An isoleucine on a β-strand lies at the middle of this site, with two methionines following it and a glutamate two places before. The target is a DUF1840 domain-containing protein from Sutterellaceae, and the binder is a helical miniprotein of 76 residues.

Target sequence: MAVVVFRSKVSGEVIMMRNHVEPVFKEAGIIFHERGAFLAQDLPSIIASLEQVIESIAQSEVPEDEDEAKEKPAMLASVAIKTRFYALLKLLRKASDKGVNVHWEPLT

Starting binder: DSFLSEKELKKLFFKTPIAAYSGLPPELIDNIVKFFKALLRKKKKERKKILKKFLKGASEEERELYLYFYKKYFGD

Here is the predicted structure of the unmutated complex.
């Protein structure tokens, strides 16, 4: 399973690459099976943990100096972690605001 | 003629909001849109054959996404 979909009753679905989600969930202490769910009551803590991990990773993505930034033309082709997770965090926040669960499952 | 506008993208993905794809690499989404736009111009019986040929060289992610969109647009 290479692609995962996140769903809630109050939002459209969010489709993400499993290999992008897995390391972030691992660092946040979230068990990431092929399918699973977040209970509405847990969403505030889950969101806080994800935001903290994402911010830490985003800070490590900044080049240390200008020479390093010039050496990596492929850096312009990469998608920053904050951009990758924007829609997922939005889905989780809306689910938290509305008091509904979130679940994920394989796309196919 | 060569590129889909944002309005044409919305027409192709009416049943799935554009926000659903925002966590995917943009080039991957662009390629999917281009492929399926071209596929719409092909005869129905040729579409599945063209998809199968493309998927022989595709990554696991591409295979999952292209099959998902094929079923969604053509009902196969």
């Amino acid at each position: 399973m290479a692609v995962v979909v996140f769903r809630s009753k109050v939002s459209g679905e969010v489709i993400m690459m499993r290999n992008h989600v897995e390391p972030v969930f691992k660092e946040a202490g979230i068990i990431f099976h092929e399918r699973g769910a977040f209970l509405a009551q847990d969403l505030p803590s889950i969101i806080a943990s994800l935001e903290q991990v994402i911010e830490s990773i985003a800070q490590s993505e900044v080049p240390e100096d200008e020479d390093e930034a010039k050496e990596k033309p492929a850096m312009l082709a990469s998608v920053a972690i904050k951009t990758r997770f924007y829609a997922l965090l939005k889905l989780l926040r809306k689910a938290s605001d509305k008091g509904v669960n979130v679940h994920w499952e394989p796309l196919t | 003629d060569s590129f889909l506008s944002e309005k044409e993208l919305k027409k192709l993905f009416f049943k799935t909001p554009i926000a659903a794809y925002s966590g995917l690499p943009p080039e991957l989404i662009d390629n999917i849109v281009k492929f399926f736009k071209a596929l719409l111009r092909k005869k129905k019986k040729e579409r599945k054959k063209i998809l199968k040929k493309f998927l022989k060289g595709a990554s696991e992610e591409e295979r999952e996404l292209y099959l998902y969109f094929y079923k969604k647009y053509f009902g196969d």

All structures and effects here come from a structure prediction model, and real binding may differ.

At the start, the binder's first helix and the following loop lie along target Ile15, Met16 and Met17, while its fourth helix reaches the target's N-terminus, Glu13 and Leu107. Each round mutates the running best and is compared with it.

The first round makes Glu60Asn and Glu61Arg in the fourth helix. Both glutamates touch target Ala2, and Glu61 also meets Met17. The pair is predicted to diminish binding, and no reliable complex emerges. Replacing two negative charges with a neutral and a positive one may be unfavorable near the target's amino terminus.

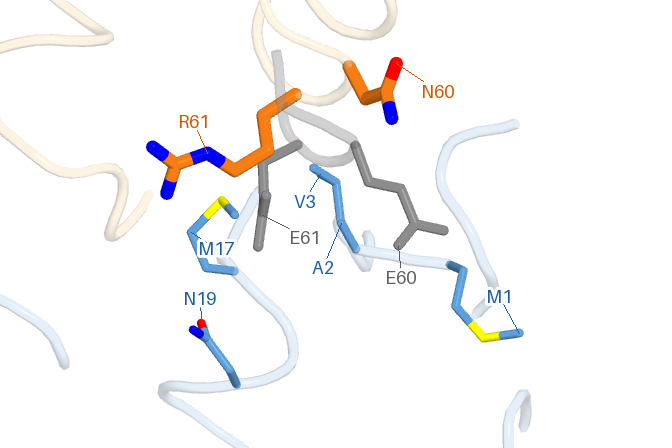
Glu60Asn and Glu61Arg near target Met1, Ala2, Val3 and Met17, with old side chains gray, new ones orange and target residues blue. These views use one predicted model apiece and draw its polar contacts as dashes; the discussion ignores those that don't recur across predictions.

Next come Pro25Val and Glu64Pro. Loop residue Pro25 rests on target Met17, while Glu64 hydrogen-bonds to the backbone of target Ala2 and Val3. This combination is predicted to be severely damaging, and its placement is uncertain. Proline cannot make those side-chain bonds and probably distorts the fourth helix, though the loop mutation may contribute.

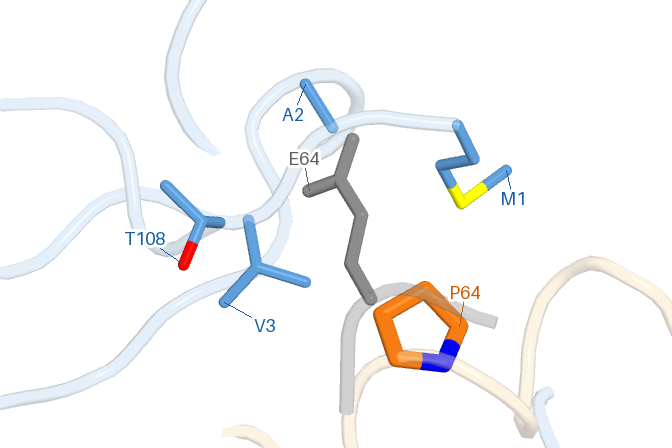
Glu64Pro near target Met1, Ala2, Val3 and Thr108.

Round three pairs Ala20Gln with Arg63Lys. Ala20, in the first helix, shares a backbone hydrogen bond with target Ile15; Arg63 has no lasting contact. The mutations are expected to help, and both enter the running best. Gln20 keeps the backbone bond and adds a side-chain one to target Glu13, while Lys63 stays clear. Binder Pro25 and Leu28 also gain contacts with target His20 and Met17, respectively, so the benefit may lie partly in the overall fit.

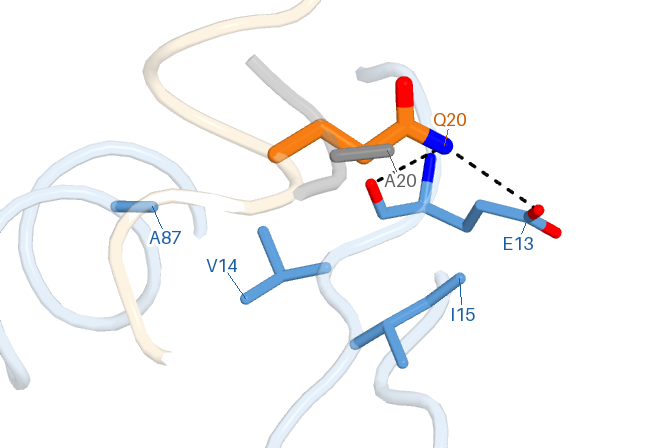
Ala20Gln beside target Glu13, Val14 and Ile15.

Tyr21Ile and Gly23Ala follow. Tyr21 leans on target Ile15, and Gly23, in the loop, only grazes Ile15, His20 and Arg84. Together they are predicted to boost binding, and both are kept. Ile21 makes no stable contact, but Ala23 sits against target Met16 and binder Phe69 now reaches Ile15. The added methyl group plausibly fills a small gap and steadies the loop, although its effect is not isolated.

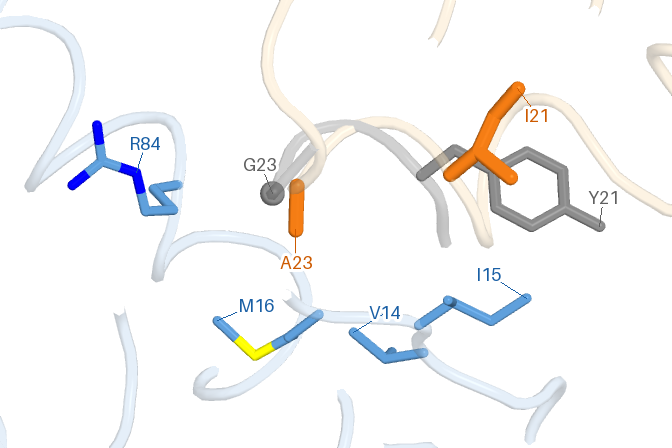
Gly23Ala and Tyr21Ile near target Ile15, Met16 and Arg84.

Round five tries Leu24Gln and Glu61Met. Leu24 spans target Ile15, Met16 and Met17, and Glu61 touches Met17. The variant is expected to hurt badly, and the model cannot place it with confidence. The likelier cause is the polar amide at position 24, amid three nonpolar side chains that offer it no hydrogen bonds.

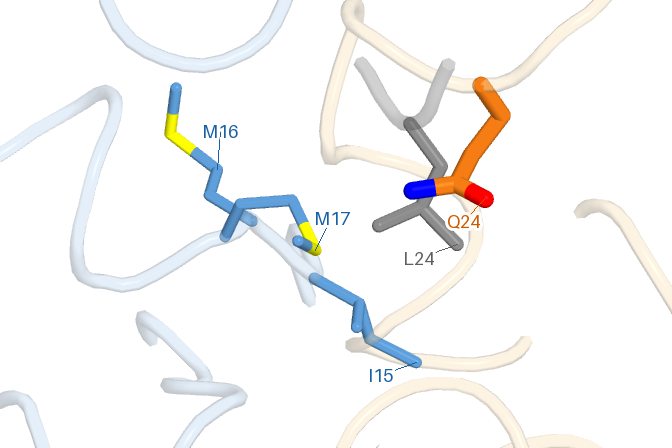
Leu24Gln, overlaid on the earlier design's pose, beside target Ile15, Met16 and Met17.

Asp1Asn, Pro17Leu and Ala19Asn alter the binder's N-terminus and first helix. Of the old residues, only Ala19 brushes the target, at Ala87. The trio is predicted to be advantageous and is carried forward. None of the new residues makes a lasting contact, so the interface does not explain the gain.

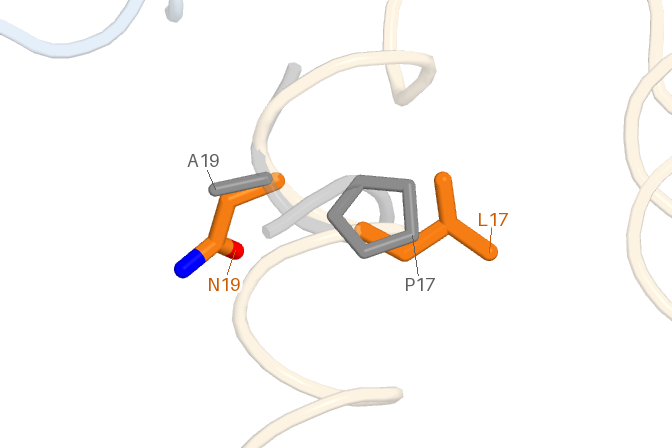
Ala19Asn and Pro17Leu, with no target residue close enough to draw.

Round seven combines Ala23Ser, Glu61Met and Lys72Glu. Ala23 touches target Met16, Glu61 touches Met17, and Lys72 forms a salt bridge with Glu13. A diminished binding strength is predicted. Ser23 adds a hydrogen bond to the backbone of target Arg84, and Met61 adds contact with Val3, but the salt bridge disappears. Placing a glutamate near target Glu13 probably outweighs these additions.

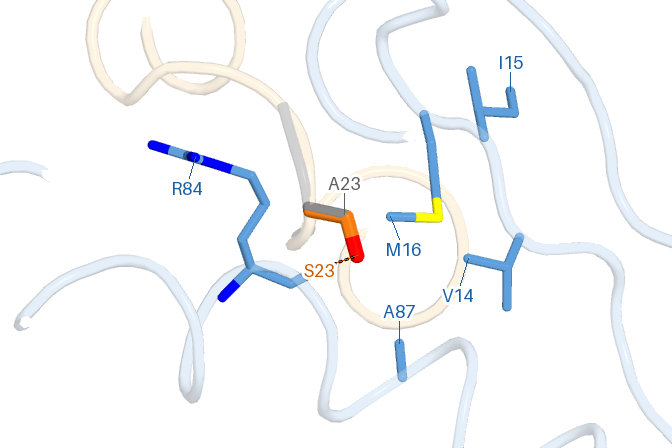
Ala23Ser near target Met16, Arg84 and Ala87.

The next mutations are Pro25Asn and Glu60Asp. Pro25 lies against target Met17 and His20, whereas Glu60 scarcely reaches Met1. These are predicted to be damaging. Asp60 is out of contact, and Asn25 hydrogen-bonds to target Arg84 but gives up both of proline's contacts. One exposed hydrogen bond seems a poor exchange for a rigid, nonpolar ring.

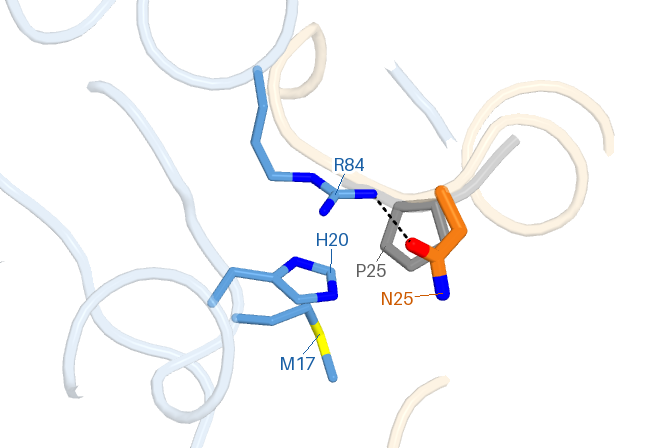
Pro25Asn near target Met17, His20 and Arg84.

Round nine changes the fourth helix with Tyr68Lys, Phe69Leu and Lys72Arg. Tyr68 hydrogen-bonds to target Glu13 and covers Ile15 and Leu107, Phe69 touches Ile15, and Lys72 pairs with Glu13. The set is predicted to diminish binding sharply. Lys68 engages only Leu107, Leu69 hardly reaches Ile15, and Arg72 keeps the salt bridge but approaches the positive charge of target Arg7. Lost aromatic packing and charge repulsion may both matter.

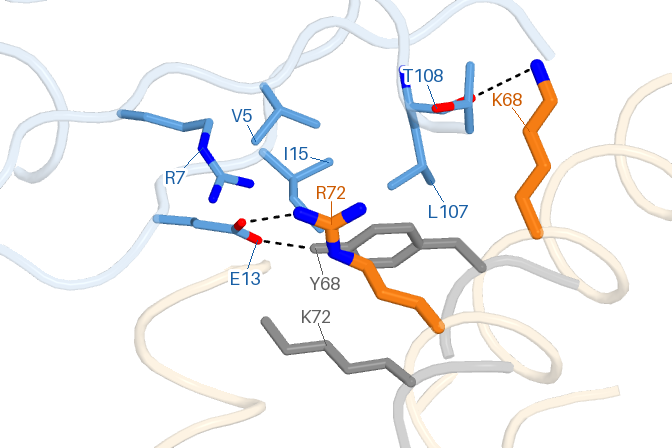
Tyr68Lys and Lys72Arg among target Arg7, Glu13, Ile15 and Leu107.

Pro25Arg and Tyr68Leu then replace the proline on target Met17 and His20 and the tyrosine on Glu13, Ile15 and Leu107. They are expected to hurt greatly, leaving no dependable pose. Leucine lacks tyrosine's reach and hydroxyl, and arginine would bring positive charge near target Arg84; either could be responsible.

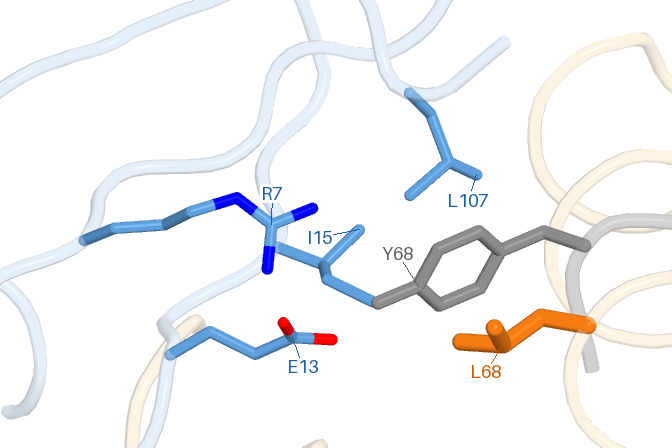
Tyr68Leu, overlaid on the earlier design's pose, near target Arg7, Glu13, Ile15 and Leu107.

Round eleven introduces Glu61Val and Leu65Ile. Glu61 rests on target Met17, and Leu65 on Val3 and Leu107. Both together are predicted to be tolerated, with about the same result, so the running best stands. Val61 retains Met17, and Ile65 retains Val3 while losing Leu107. Position 61 apparently can do without its charge, and position 65 accepts another branched hydrocarbon.

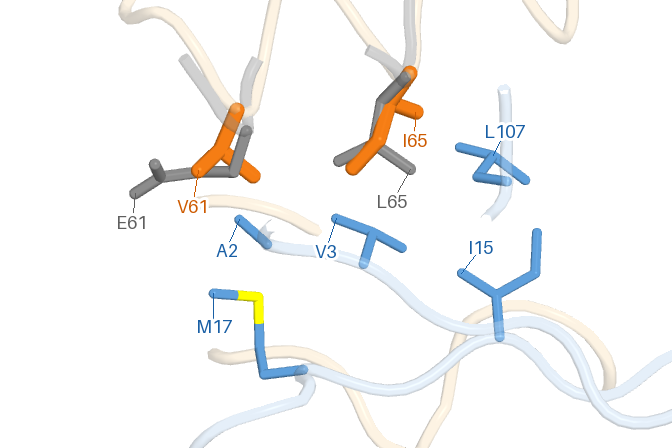
Glu61Val and Leu65Ile near target Val3, Met17 and Leu107.

With Leu28Ile and Tyr68Thr, the residues replaced are a second-helix leucine on target Met17 and the tyrosine spanning Glu13, Ile15 and Leu107. This variant is predicted to be damaging. Ile28 preserves its contact, but Thr68 holds only Leu107, which suggests that threonine is too short to bridge the site.

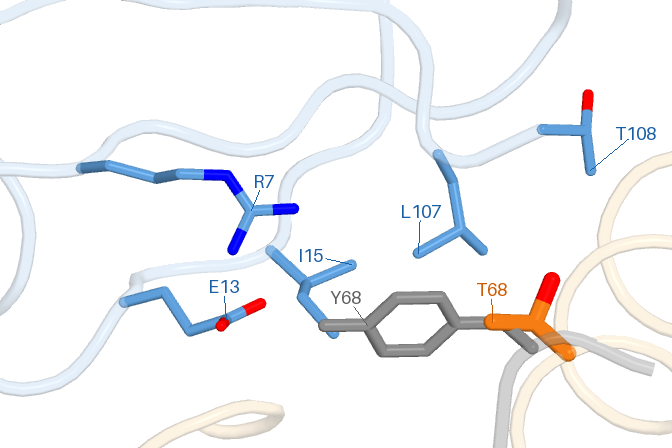
Tyr68Thr near target Glu13, Ile15 and Leu107.

Round thirteen makes Gln20Lys, Ala23Asp and Glu60Phe. Gln20 bonds to target Glu13 and Ile15, Ala23 meets Met16, and Glu60 is almost free of the target. The combination is predicted to be highly damaging. Yet Lys20 forms a salt bridge with Glu13, and Asp23 forms one with Arg84 as well as hydrogen bonds to His20 and the Met17 backbone; Phe60 makes no stable contact. Binder Leu24, Pro25 and Leu28 each lose a contact, so burying aspartate may cost both its surrounding water and the neighboring nonpolar fit.

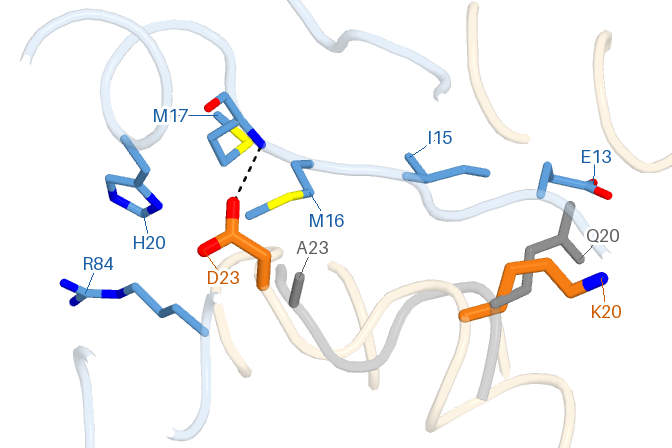
Ala23Asp and Gln20Lys near target Glu13, Met16, Met17, His20 and Arg84.

Gln20Ala, made alone, removes the side chain that hydrogen-bonds to target Glu13. It is predicted to boost binding and joins the running best. Ala20 still touches Glu13 and keeps its backbone bond to Ile15, while binder Tyr68 gains a hydrogen bond to target Arg7. Glutamine's extra bond thus appears dispensable, and the gain in round three may have come from Arg63Lys or depended on the sequence at that stage.

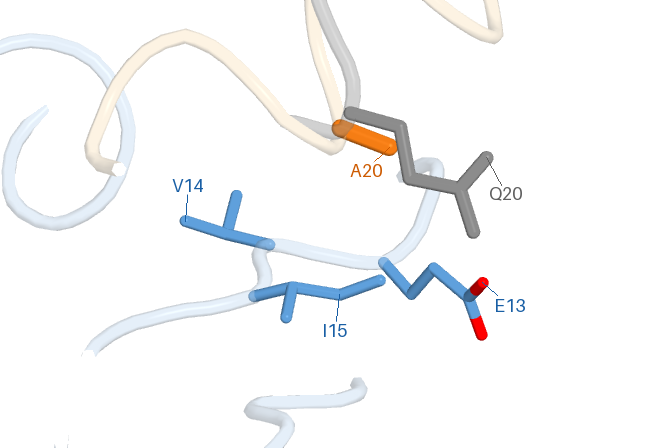
Gln20Ala beside target Glu13, Val14 and Ile15.

Round fifteen brings Ala20Gln, Ser22Ala and Lys37Asn. Ala20 contacts target Glu13 and Ile15, Ser22 grazes Ala87, and Lys37 is off the interface. The three are expected to hurt. Gln20 forms no side-chain hydrogen bond this time, and the other two have no firm contact. This fits a preference for alanine at position 20 in this setting, though the other mutations may contribute.

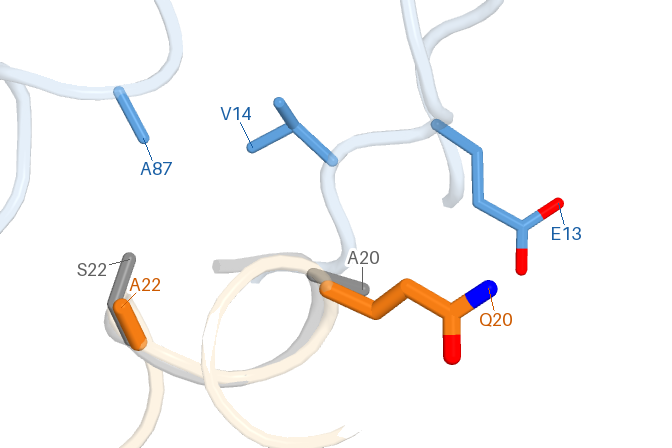
Ala20Gln and Ser22Ala near target Glu13, Val14 and Ala87.

Leu24Ile, Glu61Lys and Tyr68Ser come next. Leu24 covers target Ile15 through Met17, Glu61 touches Met17, and Tyr68 bonds to Arg7 and Glu13 while covering Ile15 and Leu107. Binding is predicted to diminish steeply, and no trustworthy pose is found. Altered branching, a reversed charge and a lost ring could each take part of the blame.

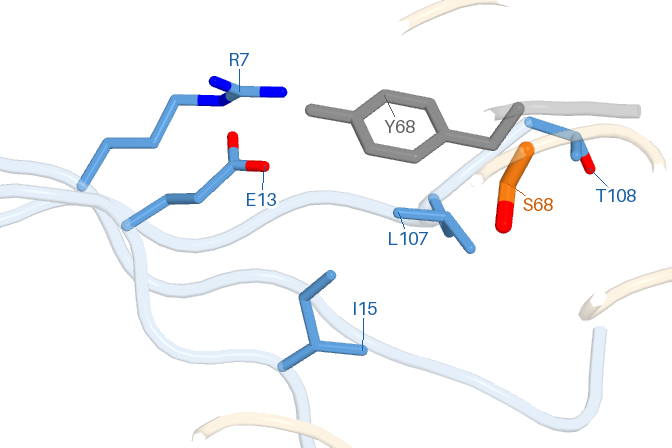
Tyr68Ser, overlaid on the earlier design's pose, near target Arg7, Glu13, Ile15 and Leu107.

The best design overall is that of round fourteen, carrying Asp1Asn, Pro17Leu, Ala19Asn, Tyr21Ile, Gly23Ala and Arg63Lys. Its interface is modelled with confidence, and it is predicted to bind far better than the start.

Final binder: NSFLSEKELKKLFFKTLINAISALPPELIDNIVKFFKALLRKKKKERKKILKKFLKGASEEEKELYLYFYKKYFGD

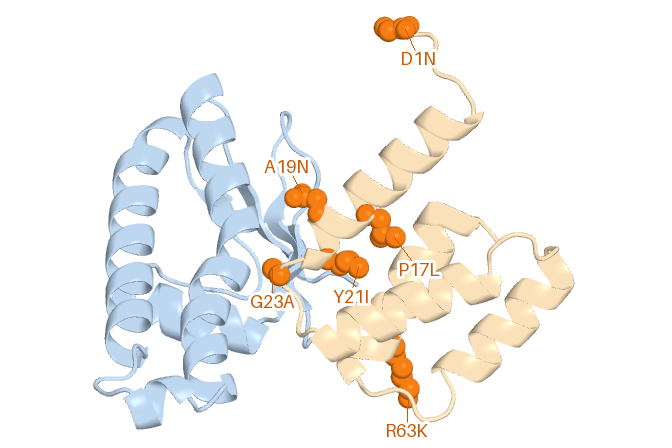
The final complex, with the target pale blue, the binder pale orange and side chains that differ from the start as orange spheres.

The predictions favor a close nonpolar fit over target Ile15, Met16 and Met17, supplied by binder Ala23, Leu24, Pro25, Leu28 and Phe69, with a small Ala20 bonded to the strand's backbone. In the fourth helix, they favor Glu64 against the target's N-terminal backbone, an aliphatic residue at 65 on target Val3, Tyr68 linking target Arg7, Glu13, Ile15 and Leu107, and Lys72 opposite Glu13. Every variant lacking Tyr68 fares worse, though none changes it alone.

With the same caution about combined mutations, the predictions argue against polar or charged side chains at binder positions 23 to 25, positive charge at 61, proline at 64 and negative charge at 72. Extra hydrogen bonds and salt bridges are not expected to pay when they come at the expense of nonpolar packing.